The target is COX assembly mitochondrial protein from Acropora.

Target sequence, possibly a single domain: MAAGKIDDLSEAERDAIISKLMNQEAKMICDPLVKAFLKCSQDRSFSLVWACRKEHRSMKDCIEGYHRRTDFNMWKQEYLRSINSKHAKPDYDLFKK

Starting nanobody, numbered sequentially along the chain: QVQLQESGGGLVQAGGSLRLSCKASGITFSLNPMTWYRQAPGKERELVALIGVFGYTRTVDSVKGRFTISRDNVQNTVYLEMNNLKPEDTAVYYCNAKSVLTGRDYWGQGTQVTVSS

A model of the two together, with the target as the first chain:
Amino acid sequence: MAAGKIDDLSEAERDAIISKLMNQEAKMICDPLVKAFLKCSQDRSFSLVWACRKEHRSMKDCIEGYHRRTDFNMWKQEYLRSINSKHAKPDYDLFKK
Amino acid sequence: QVQLQESGGGLVQAGGSLRLSCKASGITFSLNPMTWYRQAPGKERELVALIGVFGYTRTVDSVKGRFTISRDNVQNTVYLEMNNLKPEDTAVYYCNAKSVLTGRDYWGQGTQVTVSS
């Protein structure tokens, strides 16, 4: 592996990557519900706010639920486990394409 | 390079079962959520199921209770176990991963699932 691999990172660079991983997963998990709310709300009948209440609540519950189940320390531990495993030579470099 | 390879598709009678596999390389698999999509002829590609890094799963309502997504981080493989298959499940099934840093989507070649009535 070239210089700049995952295990050559400063603590600050590592924590930034961990935050990006956490944010990406939150977005992926909740994105279908966000899109469902937007699709419901795109009707020209803008006075139907309560008509999309279920979609809005589902979206909010998803986001809040993710943050209750997953915190930065959980991600940090999984990140450290991944780079210390015998599978620590990923073909995908998080700093390079 | 990132590569995703689906397998396990085929022809099955309604009520039957299939297990799809997607083997990944060129990605830090254990740190990546994984997704199954499907595309029926003449339709848009649609989400079927996703699995997070810590085992959280979501399936769409149309397959809830019939399809189960799982992952094996040692084998770098994500699975879709499909039970009680219906003709409307007929589609090409695609594995997807999204790059952490760029947001770029990576897709497999797809595996055909055909459910006869």

All structures here come from a model, and the effects on binding are predicted from them, not measured.

What happens when L31V shortens a leucine in the binder's CDR1?

Prediction: L31V is expected to reduce affinity sharply. In the parent sequence, Leu31 rests against the target's Leu21, Glu78, Tyr79 and Ser82, whereas the variant cannot be placed reliably. Valine is also hydrophobic, but it may lack the reach to span these residues in this binding arrangement. Leu31 stays.

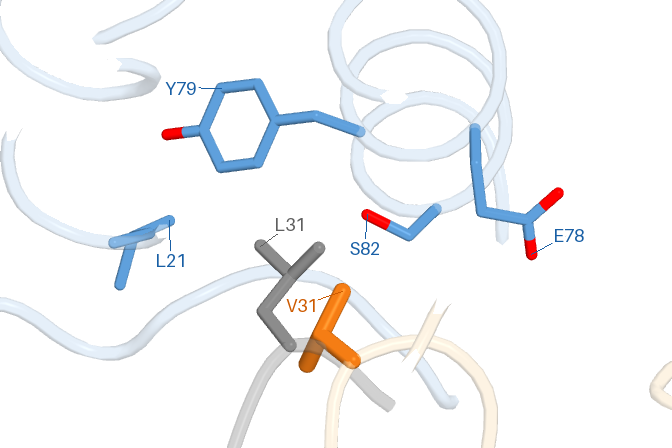
L31V is shown with the old side chain in gray, the new one in orange, and target Leu21, Glu78, Tyr79 and Ser82 in blue. In every panel, a dashed line is a polar contact in that particular model; a bond that most other predictions lack is treated as absent in the text.

How does the binder fare with S30Q, a longer polar side chain in CDR1?

Prediction: Affinity is expected to stay about the same. Ser30 hydrogen-bonds to the target's Ser82, and Gln30 leans against that residue instead. The even trade suggests that this hydrogen bond is dispensable. The edit is not kept.

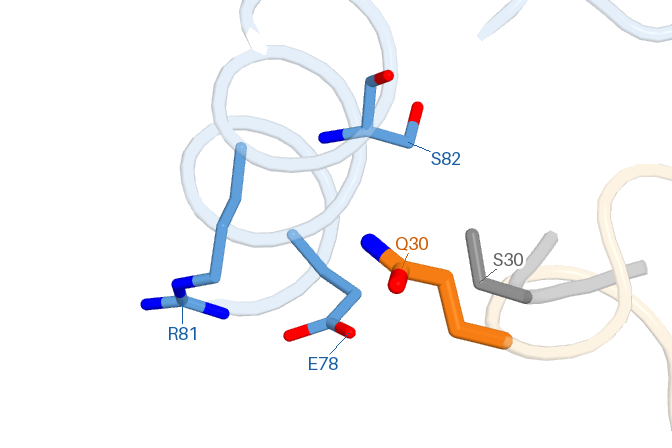
S30Q appears beside target Glu78, Arg81 and Ser82.

What does G52H do by placing a ring at a CDR2 glycine?

Prediction: It is expected to reduce affinity greatly. Gly52 only grazes the target's Glu25, and with histidine no dependable complex emerges. There may be too little space beside the target helix for an imidazole ring, so the parent sequence stands.

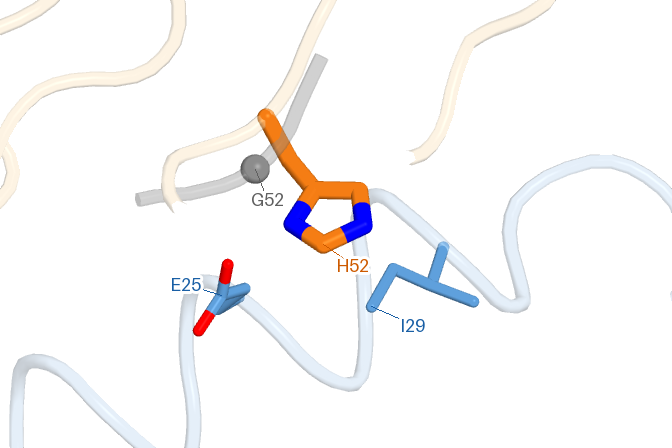
G52H is drawn with target Glu25 and Ile29.

What follows from combining I27Y and T28M in CDR1 with L50A in CDR2?

Prediction: This variant is expected to reduce affinity and is set aside. Ile27 only brushes the target's Asp91, while Tyr27 lies against its loop residues Lys89 and Pro90. Met28 gives up threonine's light touch on target Ser82 and Pro90, and Ala50 loses leucine's packing against target Ile29. The binder also shifts, bringing its Tyr56 onto target Tyr66 and taking its Leu101 off target Leu94. The losses seem to outweigh the gains, though no single edit can be blamed.

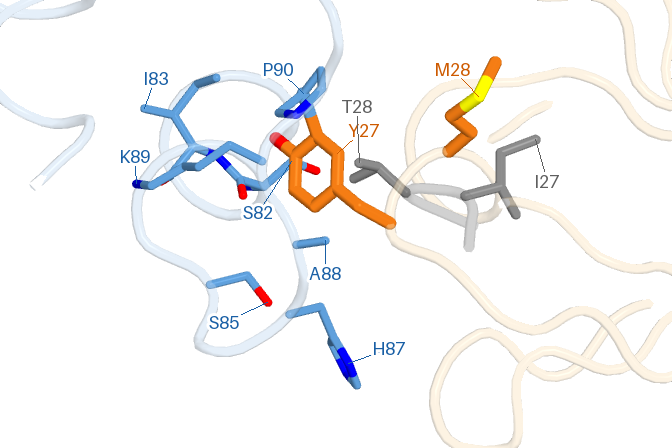
I27Y and T28M are shown near target Ser82, Lys89 and Pro90, with the old binder laid onto the new pose.

How does a polar amide at the CDR2 glycine, G52N, compare with the parent sequence?

Prediction: A large reduction in affinity is expected. Glycine's glancing contact with target Glu25 gives way to an uncertain binding geometry. Asparagine is smaller than histidine but may still crowd the site or disturb the loop's backbone. Gly52 remains.

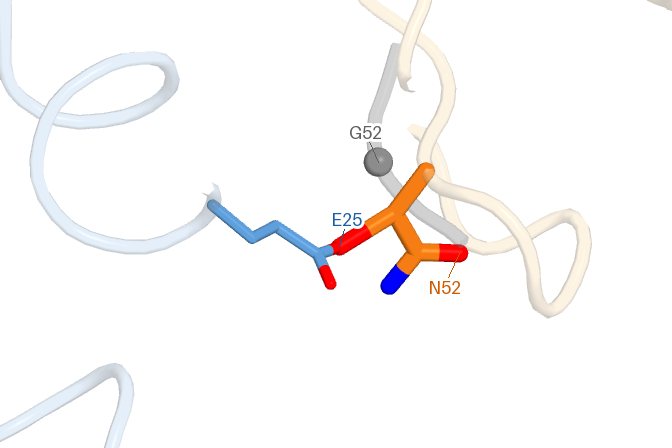
G52N is pictured next to target Glu25.

What is the effect of V53H, which puts a polar ring in CDR2?

Prediction: V53H is expected to reduce affinity severely and is dropped. Val53 nestles against the target's Glu25 and Trp75 while its backbone hydrogen-bonds to Glu25. The model finds no convincing placement for the variant. A compact hydrocarbon side chain probably suits the tryptophan surface better and holds the backbone in position for that bond.

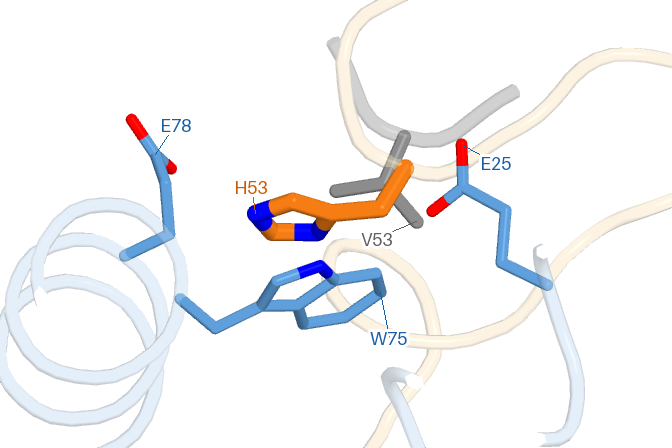
V53H sits among target Glu25, Trp75 and Glu78.

In CDR3, what comes of V100M, a longer and more flexible hydrophobic residue?

Prediction: Little change in affinity is expected. Val100 contacts the target's Lys20, Leu21, Gln24 and Leu94 and makes a backbone hydrogen bond to Gln24. Met100 keeps the packing with Leu21 and Gln24 and adds Glu25, but loses the rest. The new fit may roughly compensate, and the parent sequence keeps valine.

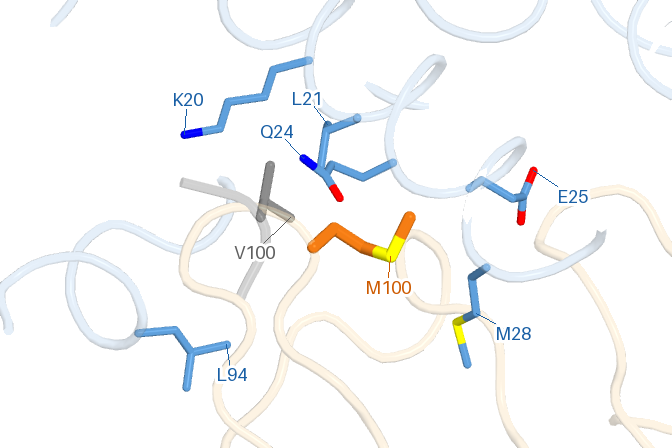
V100M is shown with target Lys20, Leu21, Gln24, Glu25 and Leu94.

How do V53I and F54S in CDR2 perform together with K98R in CDR3?

Prediction: Together they are expected to reduce affinity. In the parent sequence, Val53 engages target Glu25 and Trp75, Phe54 covers target Thr70, Met74, Trp75 and Glu78, and the Lys98 backbone bonds to target Gln24. The variant's structure is too uncertain to show which interactions suffer or which edit is responsible. None is retained.

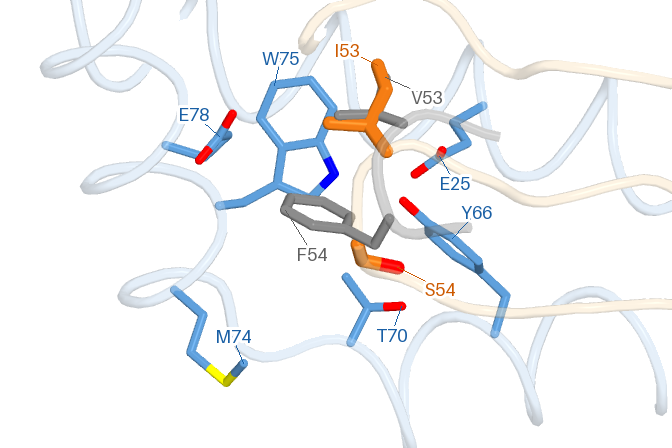
F54S and V53I appear with target Glu25, Thr70, Met74, Trp75 and Glu78.

What if L31K brings a positive charge into CDR1?

Prediction: Lysine here is expected to reduce affinity markedly. Although target Glu78 is close enough to suggest a salt bridge, no trustworthy complex forms in the model. Leu31 also meets target Leu21 and Tyr79, and burying a charge against such nonpolar surfaces is plausibly costly. The edit is discarded.

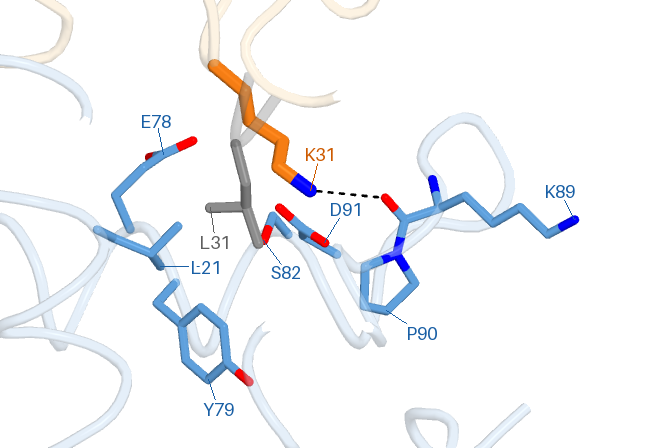
L31K is drawn near target Leu21, Glu78, Tyr79, Ser82 and Asp91.

What results from one edit in each CDR: L31V, G52T and T102S?

Prediction: The combination is expected to reduce affinity, leaving the parent sequence in place. It shortens the side chain facing target Leu21 and Tyr79 and adds a branched one beside target Glu25, while binder Thr102 has no lasting contact to lose. That makes the first two edits the likelier causes, but without a reliable structure this is only an inference.

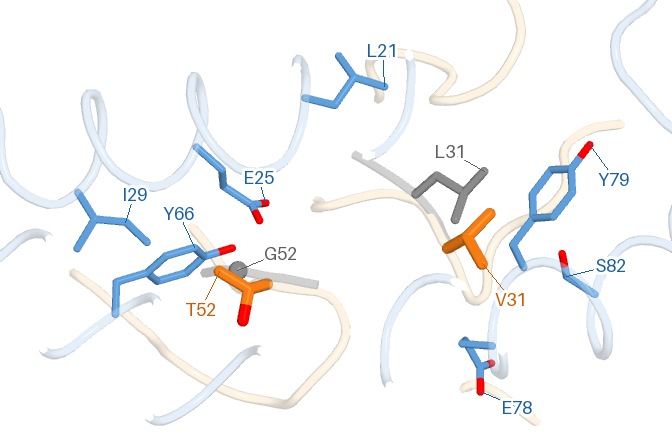
L31V and G52T are pictured with target Leu21, Glu25, Ile29, Tyr79 and Ser82.

What happens when F54A removes an aromatic ring from CDR2?

Prediction: F54A is expected to enhance affinity. Ala54 gives up phenylalanine's packing with target Thr70 and Glu78 but still meets Met74 and Trp75, and it forms a backbone-to-backbone hydrogen bond with target Asp71. The binder resettles, so that its Ser30 and Val53 reach target Glu78 and its Tyr56 reaches target Tyr66, while the bond from Ser30 to target Ser82 disappears. The ring may have been preventing a better overall fit. F54A joins the parent sequence.

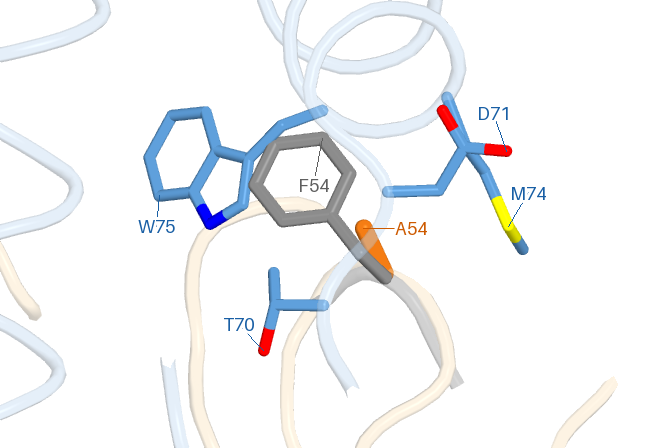
F54A is shown with target Thr70, Asp71, Met74 and Trp75, with the old binder laid onto the new pose.

With Ala54 in place, what does the CDR1 edit L31V do?

Prediction: Affinity is expected to be essentially unchanged. Leu31 now lies against target Trp75, Glu78, Tyr79 and Ser82. Valine keeps all but Glu78, whose backbone gains a hydrogen bond from binder Ser30. The same edit is strongly unfavorable alongside Phe54, so the shifted binder apparently depends less on leucine's reach. Leu31 is retained.

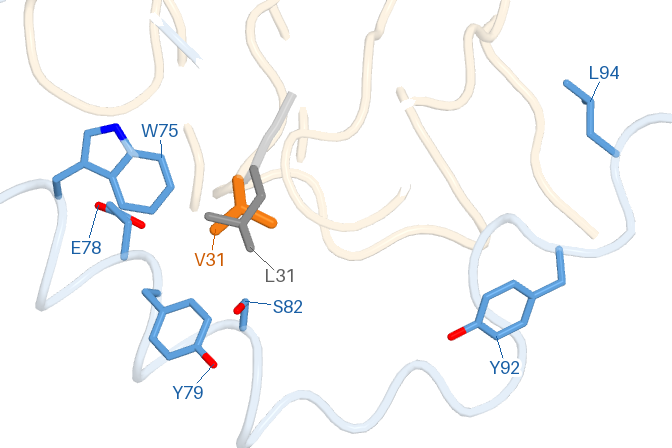
L31V sits beside target Trp75, Glu78, Tyr79 and Ser82.

How does A54N, an amide at the newly edited CDR2 position, affect the binder?

Prediction: It is expected to reduce affinity steeply. Ala54 combines packing against target Met74 and Trp75 with the backbone bond to Asp71, whereas the variant has no well-defined placement. A larger, polar group probably fits poorly against these hydrophobic side chains. Alanine stays.

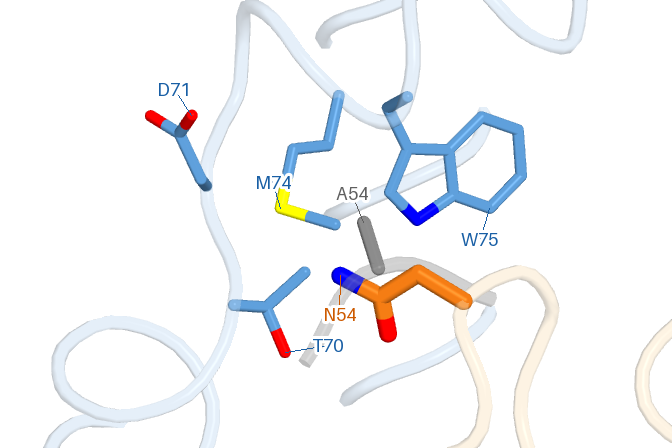
A54N appears with target Thr70, Asp71, Met74 and Trp75.

What is the net effect of S30R and L31V in CDR1 plus L50A in CDR2?

Prediction: No appreciable change in affinity is expected. Arg30 turns serine's contact with target Glu78 into a salt bridge and meets Arg81 and Ser82, though Arg81 brings a like charge close. Val31 keeps only target Ser82, and Ala50 still touches target Ile29. Binder Leu47 gains target Pro32, and binder Arg58 gains packing with target Ile29 and Cys62, but the backbone bonds from Ala54 to target Asp71 and Thr57 to target Arg69 vanish. These effects appear to cancel, and the edits are not carried forward.

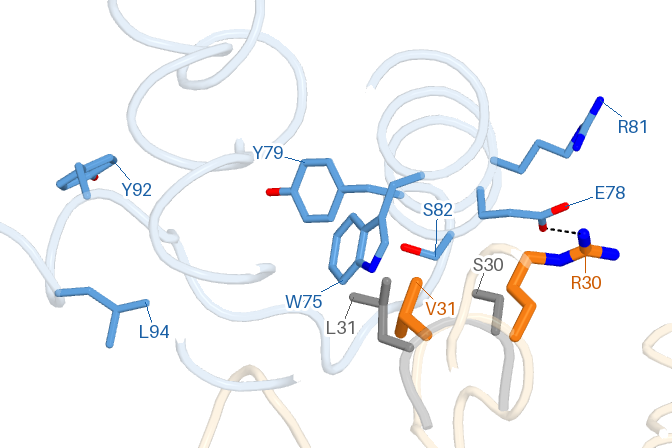
L31V and S30R are drawn with target Trp75, Glu78, Tyr79, Arg81 and Ser82.

How does a variant with V53A and G55A in CDR2 and Y106P in CDR3 fare?

Prediction: Greatly reduced affinity is expected, and the variant is dropped. Its bound arrangement is unresolved. Ala53 has less surface than valine to offer target Glu25, Trp75 and Glu78, and Ala55 adds a methyl where glycine skims target Arg69 and Met74. Binder Tyr106 makes no persistent contact, but proline could distort CDR3. Any of these may contribute.

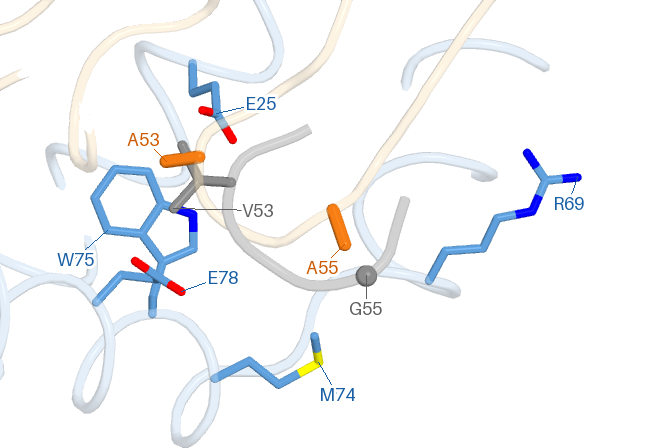
V53A and G55A are shown near target Glu25, Arg69, Met74, Trp75 and Glu78.

What does trimming a CDR3 leucine with L101V do?

Prediction: The edit is expected to leave affinity much as it is. Leu101 rests on the target's Leu21, whereas Val101 rests on its Pro90. One nonpolar contact replaces another, which may explain the even result. The parent sequence is unchanged.

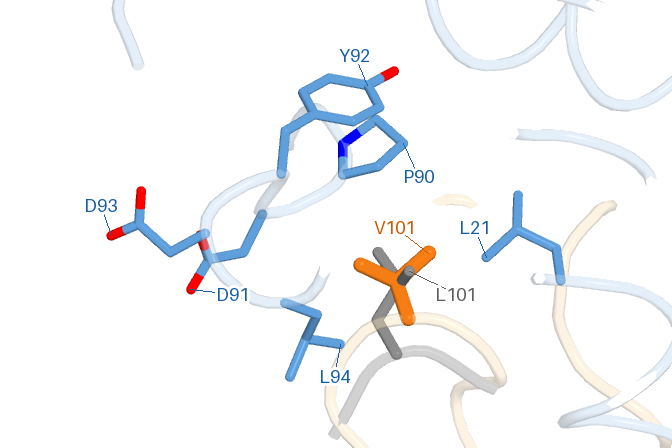
L101V is pictured with target Leu21, Pro90, Asp91 and Leu94.

What happens when I27K in CDR1 accompanies A54E and Y56W in CDR2?

Prediction: This set is expected to reduce affinity substantially and is not adopted. Lys27 just grazes target His87, where isoleucine has no stable partner. Glu54 stays against target Met74 and Trp75 but loses the backbone bond to Asp71. Trp56 keeps tyrosine's packing and adds target Gly65, yet loses the hydrogen bond to Arg69. Binder Arg58 gains target Leu33, while binder Leu31 leaves target Glu78 and binder Thr57 loses its bond to target Arg69. A charge on a hydrophobic patch and the missing tyrosine hydroxyl are both plausible causes.

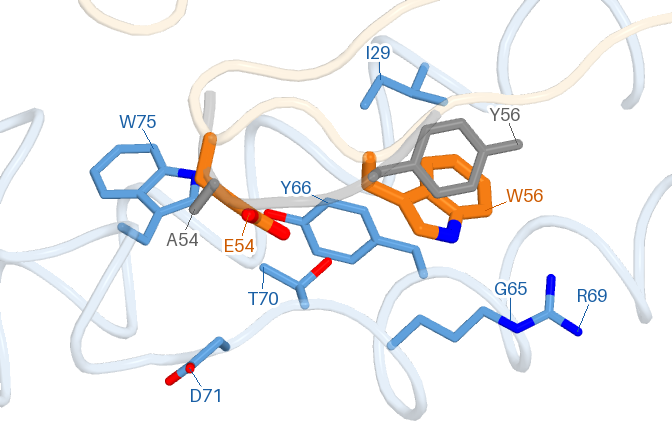
Y56W and A54E appear with target Ile29, Gly65, Tyr66, Arg69, Asp71 and Trp75.

What is the outcome of Y56M, which swaps a CDR2 ring for a flexible chain?

Prediction: On its own, Y56M is expected to reduce affinity sharply. Met56 meets the same target residues as tyrosine, Ile29, Tyr66 and Arg69, but lacks its hydrogen bond to Arg69. Binder Ser30 and Leu31 also part from target Glu78, and Ala54 loses its bond to target Asp71. Tyrosine's rigid ring and hydroxyl may help seat the whole binder, and it is kept.

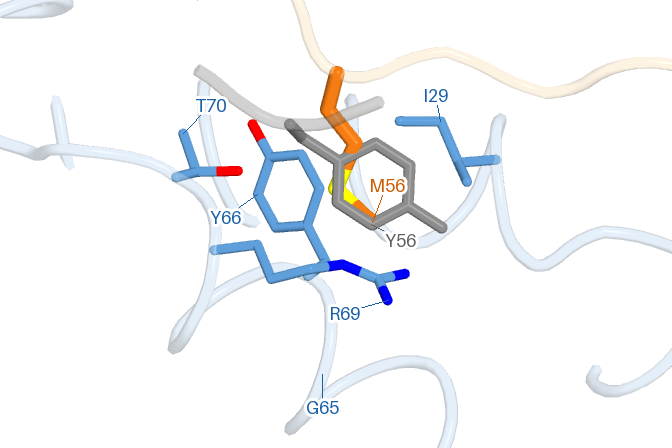
Y56M sits among target Ile29, Tyr66 and Arg69.

How do P33I in CDR1, G52S in CDR2 and L101V in CDR3 act together?

Prediction: They are expected to enhance affinity, and all three enter the parent sequence. Ile33 contacts target Glu25 and Met28, as proline does. Ser52 keeps glycine's light touch on target Glu25 and Ile29 and also brushes Tyr66, while Val101 trades target Leu21 for Asp91. Binder Leu31 loses target Glu78, and the backbone bonds from Ala54 and Thr57 to target Asp71 and Arg69 disappear, so the contacts do not readily explain the gain. Isoleucine may fit Met28 more snugly, and serine may be small enough for its cramped site, but neither edit is tested alone.

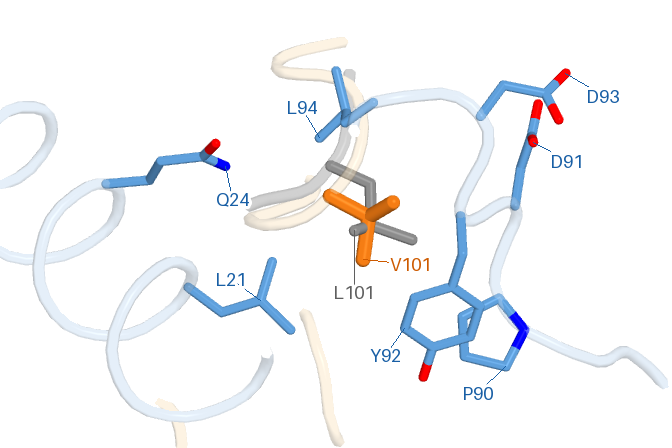
L101V is drawn with target Leu21, Gln24, Pro90 and Asp91.

The best design overall carries P33I, G52S, F54A and L101V. It is expected to have much higher affinity than the starting nanobody, and its interface is modelled with moderate confidence.

Final sequence: QVQLQESGGGLVQAGGSLRLSCKASGITFSLNIMTWYRQAPGKERELVALISVAGYTRTVDSVKGRFTISRDNVQNTVYLEMNNLKPEDTAVYYCNAKSVVTGRDYWGQGTQVTVSS

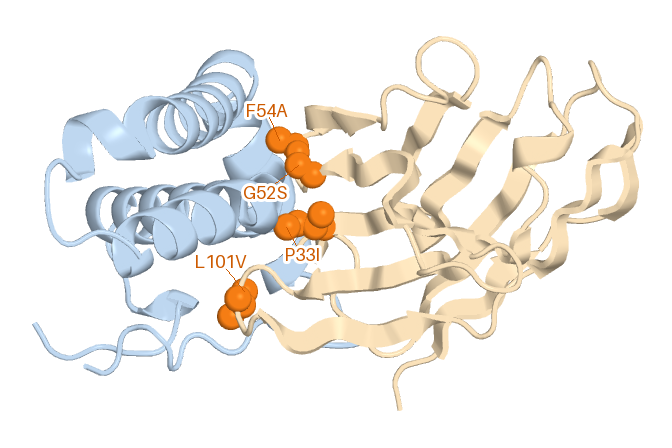
The final complex shows the target in pale blue and the binder in pale orange, with side chains that differ from the start as orange spheres.

Against this target, the predictions favor a binder whose CDR2 fits closely against the helices bearing Glu25, Ile29, Tyr66, Arg69, Met74 and Trp75. In that loop they prefer tyrosine at 56 for its packing and possibly its hydroxyl, compact valine at 53 with its backbone bonded to target Glu25, and alanine at 54 against target Met74 and Trp75. Position 52 does best when small, as glycine or serine. Nearby, binder Leu50 and Arg58 cover target Ile29, and framework Asn73 hydrogen-bonds to target Glu78.

The other loops supply largely hydrophobic support in the final model. Binder Leu31 meets target Trp75, Ser82 and Pro90, binder Ile33 meets target Glu25 and Met28, and binder Val100 lies against target Leu21, Glu25 and Trp75 with a backbone bond to Gln24. Binder positions 30, 100 and 101 tolerate the substitutions tried.

The predictions argue against lysine at 31, histidine or asparagine at 52, histidine at 53, a bulky or polar residue at 54, and replacing Tyr56. They also favor judging each edit in its setting, since removing a well-packed ring can improve the modelled fit, and valine at 31 is costly in one binding arrangement but neutral in another.